# Sequence changes and predicted binding in a minibinder for copper chaperone PCu(A)C

Target, copper chaperone PCu(A)C from Thermodesulfobacteriota: MKKTILPLILFFALARFSYAEDSIVISDAWVREVPPGTSVSAVYMTIENKGKYDDKLISMSSDVAESTELHMSKVDENGVATMEMIKILDLPRGEAVEFKPGGMHIMLIGLKESLVGKDSVKLNLKFEKSEVVEVKAPVKSTKNSGSGHHH

Starting binder, 70 residues: SEAQRRLEREFQRDLSLVYDEPDPEIVRAIARRLRRKIREAARDEEFRPIAERARRELEAMERFDYGLSQ

Co-folded model of the target and the binder:
């Protein structure tokens, strides 16, 4: 084999690796524990773009659910609660986006198994520019009412 | 059917709001709305299985104490 092809292939491969840095940081991930037989749950987390470029979250998946959707919960001026799907989430460089109860969250739809007693759920997050991030989200009970409350 | 899938997704959205909403007054309003939709759907044999499933899920949530036990 002539060596001229090998230098070109190596250059292409090195260029690919130079774009594969871990610029997306996930913290405080958790999944809401729900009763057996429940079809839906939610995932909360903080996503920080520590990279040099603006990015976007374009899709999510998990083996425990038939589908996933990103939603924003809202209560209108008449007290009516709704949620709106976000198809693509902008992740500006240097910024963090928080998913929390009453706000933005990943909806797990069509749960394939019970979450009761499960340690964690794995999700894959796909971005426009960054590599796929695998998130291990602990399953947490919501019976404790002290999160975010005063004494 | 398309209509069945649409109704199932509507129930799933309301159930998710019951979990997600931190204000107990708003949770109760969501639960009341969902019960009305379930009762309406259960009157039609086409939608009754979907309505009964949603009812069982809401009742399980209430027993599991996701903010509906009070």
């Amino acid at each position: 084999m002539k060596k001229t092809i090998l230098p070109l292939i190596l250059f292409f491969a090195l260029a690919r690796f130079s774009y594969a840095e871990d610029s997306i940081v996930i913290s405080d991930a958790w999944v809401r524990e729900v009763p057996p037989g429940t079809s839906v749950s939610a995932v909360y987390m903080t996503i920080e773009n520590k990279g040099k470029y603006d990015d976007k979250l374009i899709s999510m998946s998990s083996d425990v659910a038939e589908s996933t959707e990103l939603h924003m919960s809202k209560v209108d001026e008449n007290g009516v609660a709704t949620m709106e799907m976000i198809k693509i989430l902008d992740l500006p460089r240097g910024e963090a986006v928080e998913f929390k109860p009453g706000g933005m969250h990943i909806m797990l739809i069509g749960l394939k198994e019970s979450l009761v007693g499960k340690d964690s759920v794995k999700l894959n997050l796909k971005f426009e520019k960054s590599e796929v991030v695998e998130v291990k989200a602990p399953v947490k009970s919501t019976k404790n009412s002290g999160s975010g409350h005063h004494h | 059917s398309e209509a069945q899938r649409r109704l199932e997704r509507e129930f799933q959205r309301d159930l998710s709001l019951v979990y997600d909403e931190p204000d107990p007054e708003i949770v109760r309003a969501i639960a009341r709305r969902l019960r009305r939709k379930i009762r309406e759907a259960a009157r039609d044999e086409e939608f009754r299985p979907i309505a009964e499933r949603a009812r069982r899920e809401l009742e399980a949530m209430e027993r599991f104490d996701y903010g509906l036990s009070q």

Every statement about binding here is inferred from computed structures; nothing was measured.

## Round 1: D20T, I30F, R33L

The starting design is the first reference. Near the end of the binder's helix 1, the D20 side chain hydrogen-bonds to target Y44, S73, H105 and the backbone of G102; D20 also packs on P101 and H105 and pairs backbone to backbone with G102. On helix 2, I30 packs on A81, and the R33 side chain hydrogen-bonds to A81's backbone. The round swaps in T20, F30 and L33.

The predicted effect is strongly negative, and the starting design stays the reference. The model finds no reliable placement for the variant, so its new contacts cannot be read. A likely factor is lost polar bonding: threonine is shorter than aspartate and uncharged, and leucine's side chain cannot hydrogen-bond.

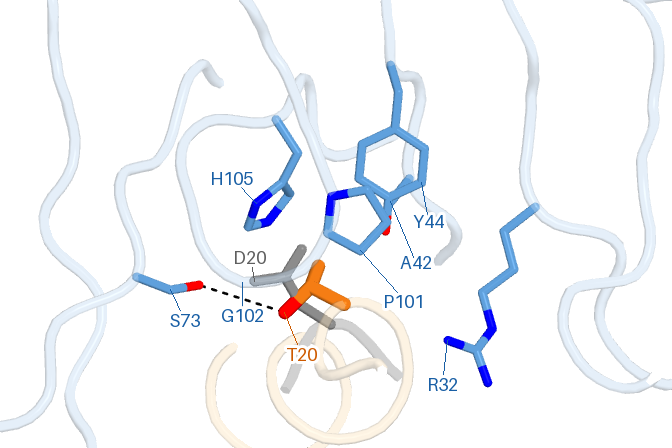
D20T, with the old side chain in gray, the new one in orange and target residues, including Y44, S73, G102 and H105, in blue. Throughout, dashed lines are the polar contacts of just the one model drawn; some don't hold up in repeat predictions, and the text doesn't count them.

## Round 2: R13D, Y19F, F64E

All three residues touch the target. On helix 1, R13 packs on M83, while Y19 makes a backbone hydrogen bond to R32 and packs on R32, V34, P35, T38 and V40. On helix 3, F64 packs on E33, V34 and P35. The swaps are R13D, Y19F and F64E.

This variant scores above the starting design, and all three swaps are carried forward. D13 still packs on M83. F19 keeps the backbone bond to R32 and the packing on R32, V34 and V40, trading P35 and T38 for S41 and A42. E64 holds on to P35 and forms a salt bridge with K143. That pairing of opposite charges may contribute, though the swaps were not separated.

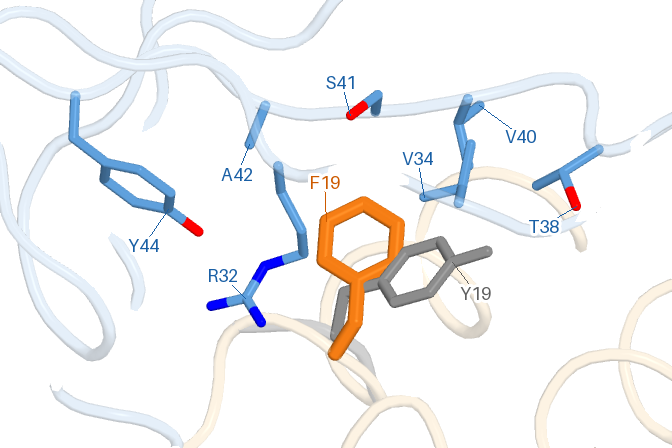
Y19F, shown with target residues including R32, V34, V40, S41 and A42.

## Round 3: L15Q, D20Y, R33A

L15, on helix 1, only grazes V40. D20 still bonds to Y44, S73 and G102 and packs on P101 and H105, and R33 still reaches A81's backbone. The swaps put glutamine, tyrosine and alanine in their places.

The result is expected to be a much weaker binder, so the best design so far remains that of round 2. No dependable pose emerges. Tyrosine at 20 is far bulkier than aspartate and carries no negative charge, which probably makes it a poor substitute in this polar site.

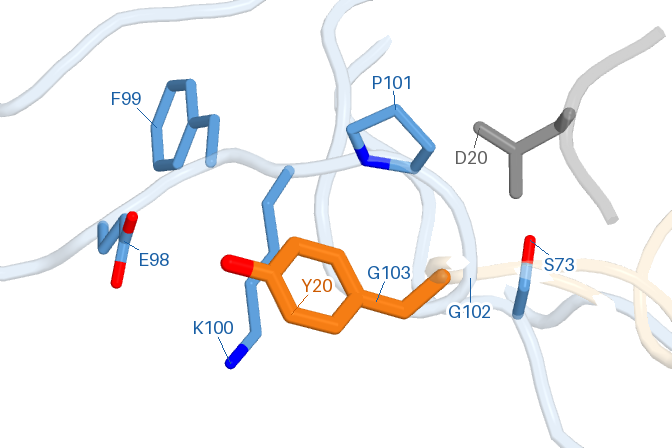
D20Y laid onto the earlier design's pose, near target residues including S73, P101 and G102.

## Round 4: L17Y, R53F, E64A

L17 sits on helix 1 and packs on A81, T82 and M83. On helix 3, R53 lightly touches G37 and S39, and E64 packs on P35 while bridging to K143. This round tests L17Y, R53F and E64A together.

Predicted binding is greatly reduced, and none of the swaps is kept. The variant's position on the target is too uncertain to interpret. One plausible cost is the salt bridge, which alanine at 64 cannot make; the larger, partly polar Y17 may also suit its site less well than leucine.

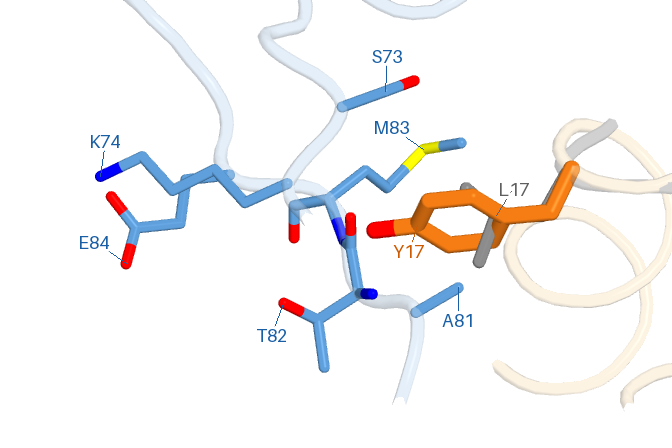
L17Y laid onto the earlier design's pose, with target residues including A81, T82 and M83.

## Round 5: D13N, I30K, E57F

D13 packs on M83 and I30 on A81. E57, on helix 3, packs on T38 and S39, and its side chain hydrogen-bonds to both the backbone and the side chain of S39. The swaps are D13N, I30K and E57F.

Far weaker binding is predicted, and the best design so far is unchanged. Again the model does not commit to a pose. Phenylalanine cannot replace the side-chain hydrogen bonds of E57, and lysine brings a charge to the nonpolar contact with A81; either could matter.

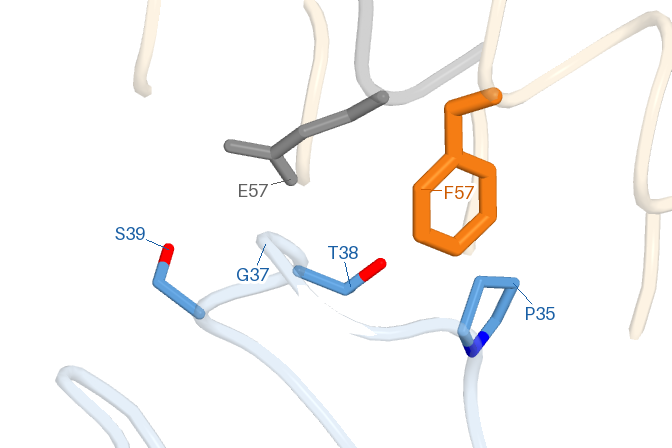
E57F beside target residues P35, G37, T38 and S39.

## Round 6: P22N, E57Q, A60S

P22, in the loop after helix 1, brushes P101 and G102. E57 makes the S39 and T38 contacts just described, and A60, one helical turn further on, packs on P35. The swaps are P22N, E57Q and A60S, all modest in size.

Even so, the variant scores far below the best design so far and is set aside. Most contacts survive: Q57 keeps both hydrogen bonds to S39 and its packing on T38, S60 still packs on P35, and N22 still brushes P101. Q57 does lose its packing on S39 and its negative charge, but the contacts do not account for so large a drop.

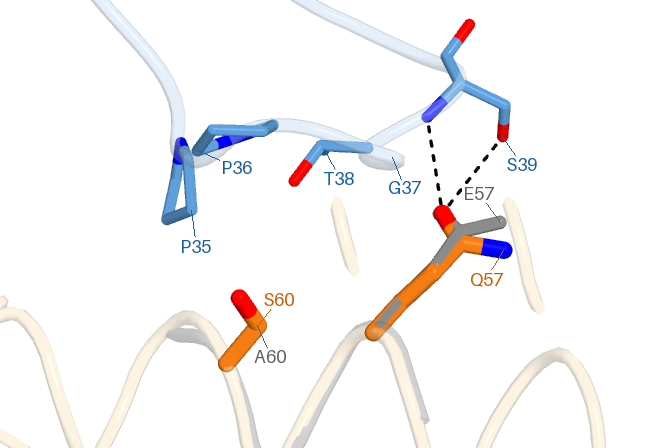
E57Q and A60S, with target residues including P35, T38 and S39.

## Round 7: F19A, E40A, Y66F

F19 has its backbone bond to R32 and packs on R32, V34, V40, S41 and A42. E40, on helix 2, has no steady target contact. Y66, in the loop after helix 3, hydrogen-bonds to E33 and packs on E33, V34, P35 and K143. The swaps are F19A, E40A and Y66F.

The predicted effect is strongly negative, and nothing is carried forward. The binder now adopts a different pose in which none of the three positions keeps a lasting target contact. Alanine's small side chain offers much less nonpolar surface than F19 did, a probable contributor alongside the change at Y66.

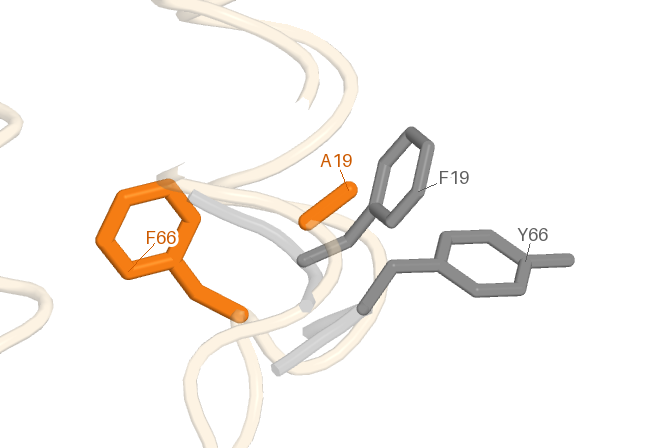
F19A and Y66F, with the old binder laid onto the new pose; no target residue is close enough to be drawn.

## Round 8: D20E, P22F, Q70L

D20 keeps its polar network around Y44, S73 and G102, P22 touches P101 and G102 only lightly, and Q70, at the chain's end, grazes S145. The swaps are D20E, P22F and Q70L.

Predicted binding is essentially unchanged, and the best design so far stays in place without these swaps. E20 retains the hydrogen bonds to Y44, S73 and G102, but gives up packing on P101 and H105 for packing on S73. F22 gains contacts with V75, A81 and G102, neighboring E21 now packs on P101, and L70 touches nothing steadily. Glutamate probably works here because it preserves the acid group.

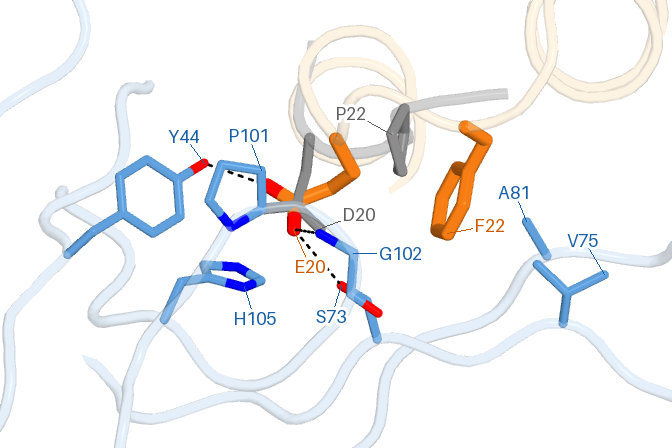
D20E and P22F, with target residues including Y44, S73, V75, A81 and G102.

## Round 9: L17H, D20L, M61H

L17 packs on A81, T82 and M83; D20 holds its polar network; and M61, on helix 3, packs on P35. Here they become H17, L20 and H61.

The variant is predicted to bind much more weakly and is not adopted. Its pose cannot be trusted, so no new contacts can be assigned. Leucine at 20 has neither the charge nor the hydrogen-bonding side chain of aspartate, which likely counts against it.

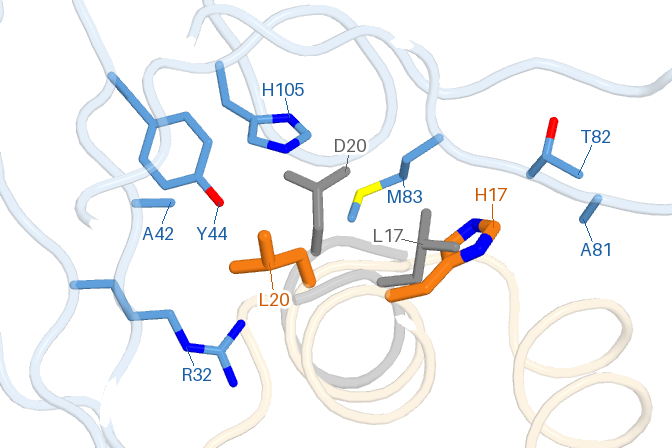
D20L and L17H near target residues including Y44, A81, T82, M83 and H105.

## Round 10: L15S, E21D, R53M

These three positions have only slight contact with the target: L15 with V40, E21 (in the loop after helix 1) with V75, and R53 with G37 and S39. The swaps are L15S, E21D and R53M.

Despite those light contacts, a much weaker binder is expected, and the best design so far stands. The model again gives no firm placement. The previous contacts do not explain the size of the loss, nor do they show which swap is responsible.

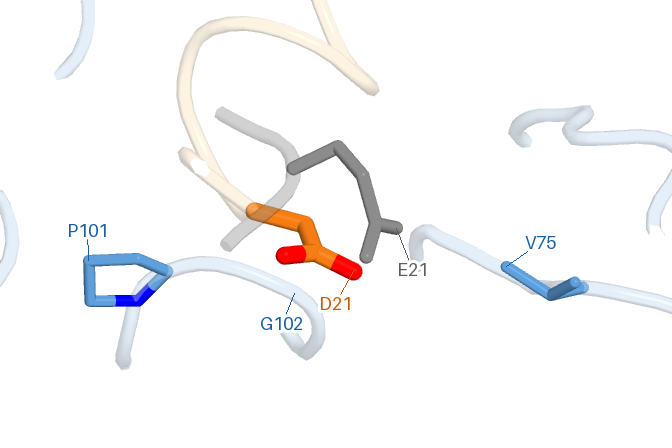
E21D laid onto the earlier design's pose, with target residues V75, P101 and G102.

## Round 11: L15I, R33M, E57R

L15 grazes V40, the R33 side chain bonds to A81's backbone, and E57 bonds to S39 while packing on T38 and S39. The swaps are L15I, R33M and E57R.

This combination scores far below the best design so far and is dropped. Its binding position is unresolved. Methionine cannot supply R33's side-chain hydrogen bond, and arginine reverses the charge at 57, so both are reasonable suspects.

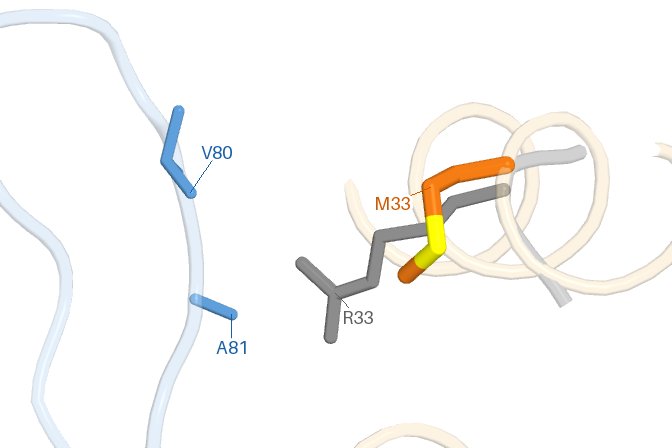
R33M laid onto the earlier design's pose, with target residues V80 and A81.

## Round 12: D20K, R33Q, E57Q

The same polar positions return with different replacements. D20 bonds to Y44, S73 and G102, R33 to A81's backbone, and E57 to S39. They become K20, Q33 and Q57.

Predicted binding falls sharply, and the swaps are not retained. No trustworthy pose is available. Lysine reverses the charge at position 20, probably a poor match for a site that accommodates an acid, although the other two swaps may share the blame.

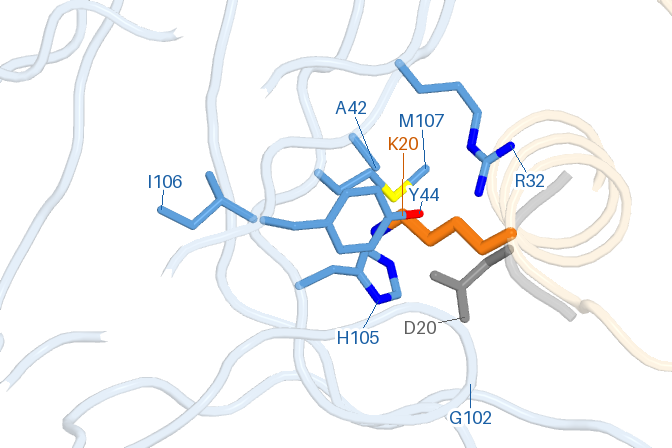
D20K laid onto the earlier design's pose, near target residues including Y44, G102 and H105.

## Round 13: F19L, V27A, R53Q

F19 bonds through its backbone to R32 and packs on R32, V34, V40, S41 and A42. V27, on helix 2, has no steady target contact, and R53 only grazes G37 and S39. The swaps are F19L, V27A and R53Q.

The variant is predicted to bind more tightly, and all three swaps join the best design so far. L19 packs on R32, V34 and S41 but loses the backbone bond and some packing. Q53's side chain gains a hydrogen bond to G37's backbone, P22 now packs on P101, and A27 remains without contact. The new polar bond from Q53 may offset what L19 gives up.

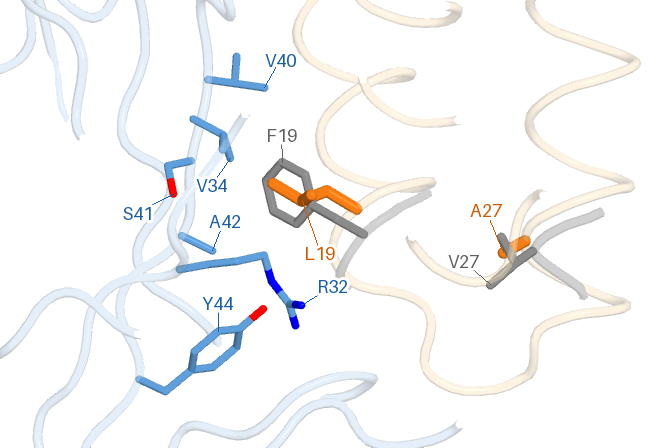
F19L and V27A, with target residues including R32, V34, V40 and S41.

## Round 14: D20T, E57H, Y66M

In the updated design, D20 hydrogen-bonds to Y44, S73, H105 and G102, E57 to S39, and Y66 packs on P35. The swaps are D20T, E57H and Y66M.

A far weaker binder is expected, and the round 13 design remains the reference. T20 keeps only its backbone pairing with G102 and packing on H105. H57 bonds to S39's side chain and G37's backbone but no longer packs on T38, M66 makes no lasting contact, and Q12 loses its packing on V40. The loss of D20's side-chain bonds is a likely part of the cause.

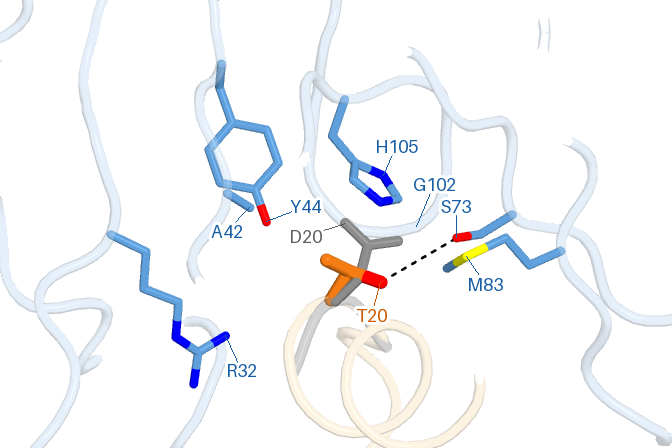
D20T near target residues including Y44, S73, G102 and H105.

## Round 15: L7V, S16A, E21M

L7, on helix 1, has no steady target contact. S16, on the same helix, packs on M83 and M107, and E21 barely reaches V75. The swaps are L7V, S16A and E21M.

The predicted effect is positive, and all three swaps are carried forward. M21 now packs on V75, while A16 keeps M107 but loses M83. Elsewhere, L19 exchanges S41 for V40 and L17 loses A81; V7 still touches nothing steadily. Methionine's nonpolar side chain probably suits V75 better than charged glutamate does.

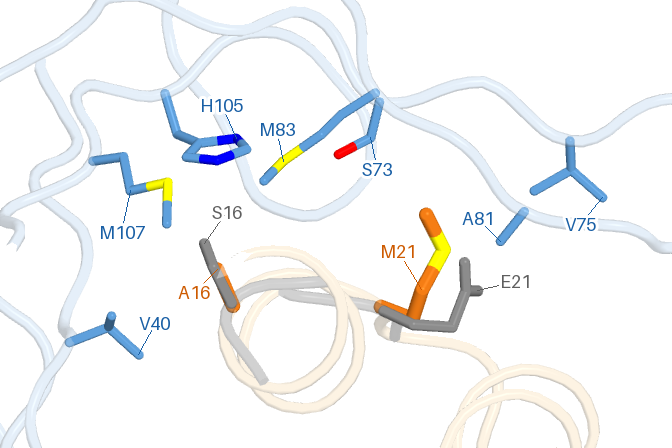
S16A and E21M, with target residues including V75, M83 and M107.

## Round 16: V18A, I26T, R32E

V18, on helix 1, and R32, on helix 2, have no steady target contact, whereas I26, also on helix 2, packs on V75. The swaps are V18A, I26T and R32E.

The variant scores level with the best design so far, which is kept as it was. T26 has only light contact with V75 and A81, and L19 loses its packing on V34 and V40. In return, A16 packs on V40 and L17 on S73 and A81. These gains may balance the losses.

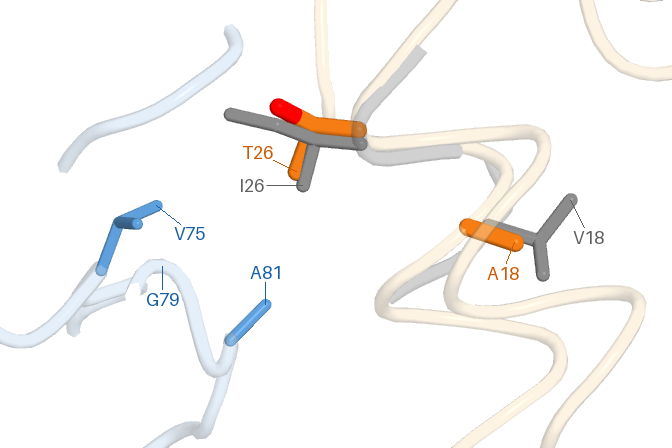
I26T and V18A, with target residues V75, G79 and A81.

## Final design

The overall best is the round 15 design. It carries L7V, R13D, S16A, Y19L, E21M, V27A, R53Q and F64E, and is predicted to bind far more tightly than the starting design.

Final binder: SEAQRRVEREFQDDLALVLDMPDPEIARAIARRLRRKIREAARDEEFRPIAEQARRELEAMEREDYGLSQ

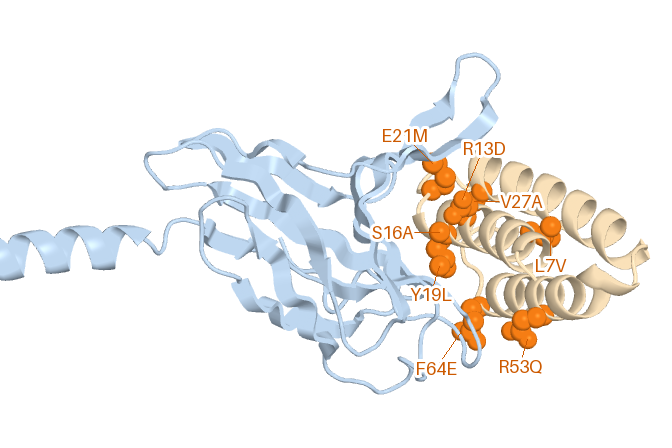
The whole final complex, target in pale blue and binder in pale orange, with side chains that differ from the start as orange spheres.

## What this target wants from a binder

The predictions favor an acid at binder position 20, facing Y44, S73, G102 and H105. Glutamate is tolerated there in company, while every round with threonine, tyrosine, leucine or lysine does much worse. Glutamate at 57, beside T38 and S39, is also favored: all its replacements appear in losing combinations, even glutamine, which keeps most contacts. R33, bonded to A81's backbone, shows the same pattern. None of these swaps was tested alone.

Nonpolar side chains are favored at 17, against T82 and M83, and at 30, against A81. At 19, tyrosine, phenylalanine and leucine all appear in workable designs along R32, V34 and V40, but alanine accompanies a lost pose. Methionine at 21 suits V75, and position 26 seems more forgiving.

At the edges, the predictions favor E64 paired with K143, Q53 bonded to G37's backbone, and Y66 kept against P35. What to avoid is removing or reversing the charge at 20, placing a charge at 30, or shrinking 19 to alanine. Light contact is no guarantee of freedom either: every round that changes L15 fares badly, for reasons the contacts leave open.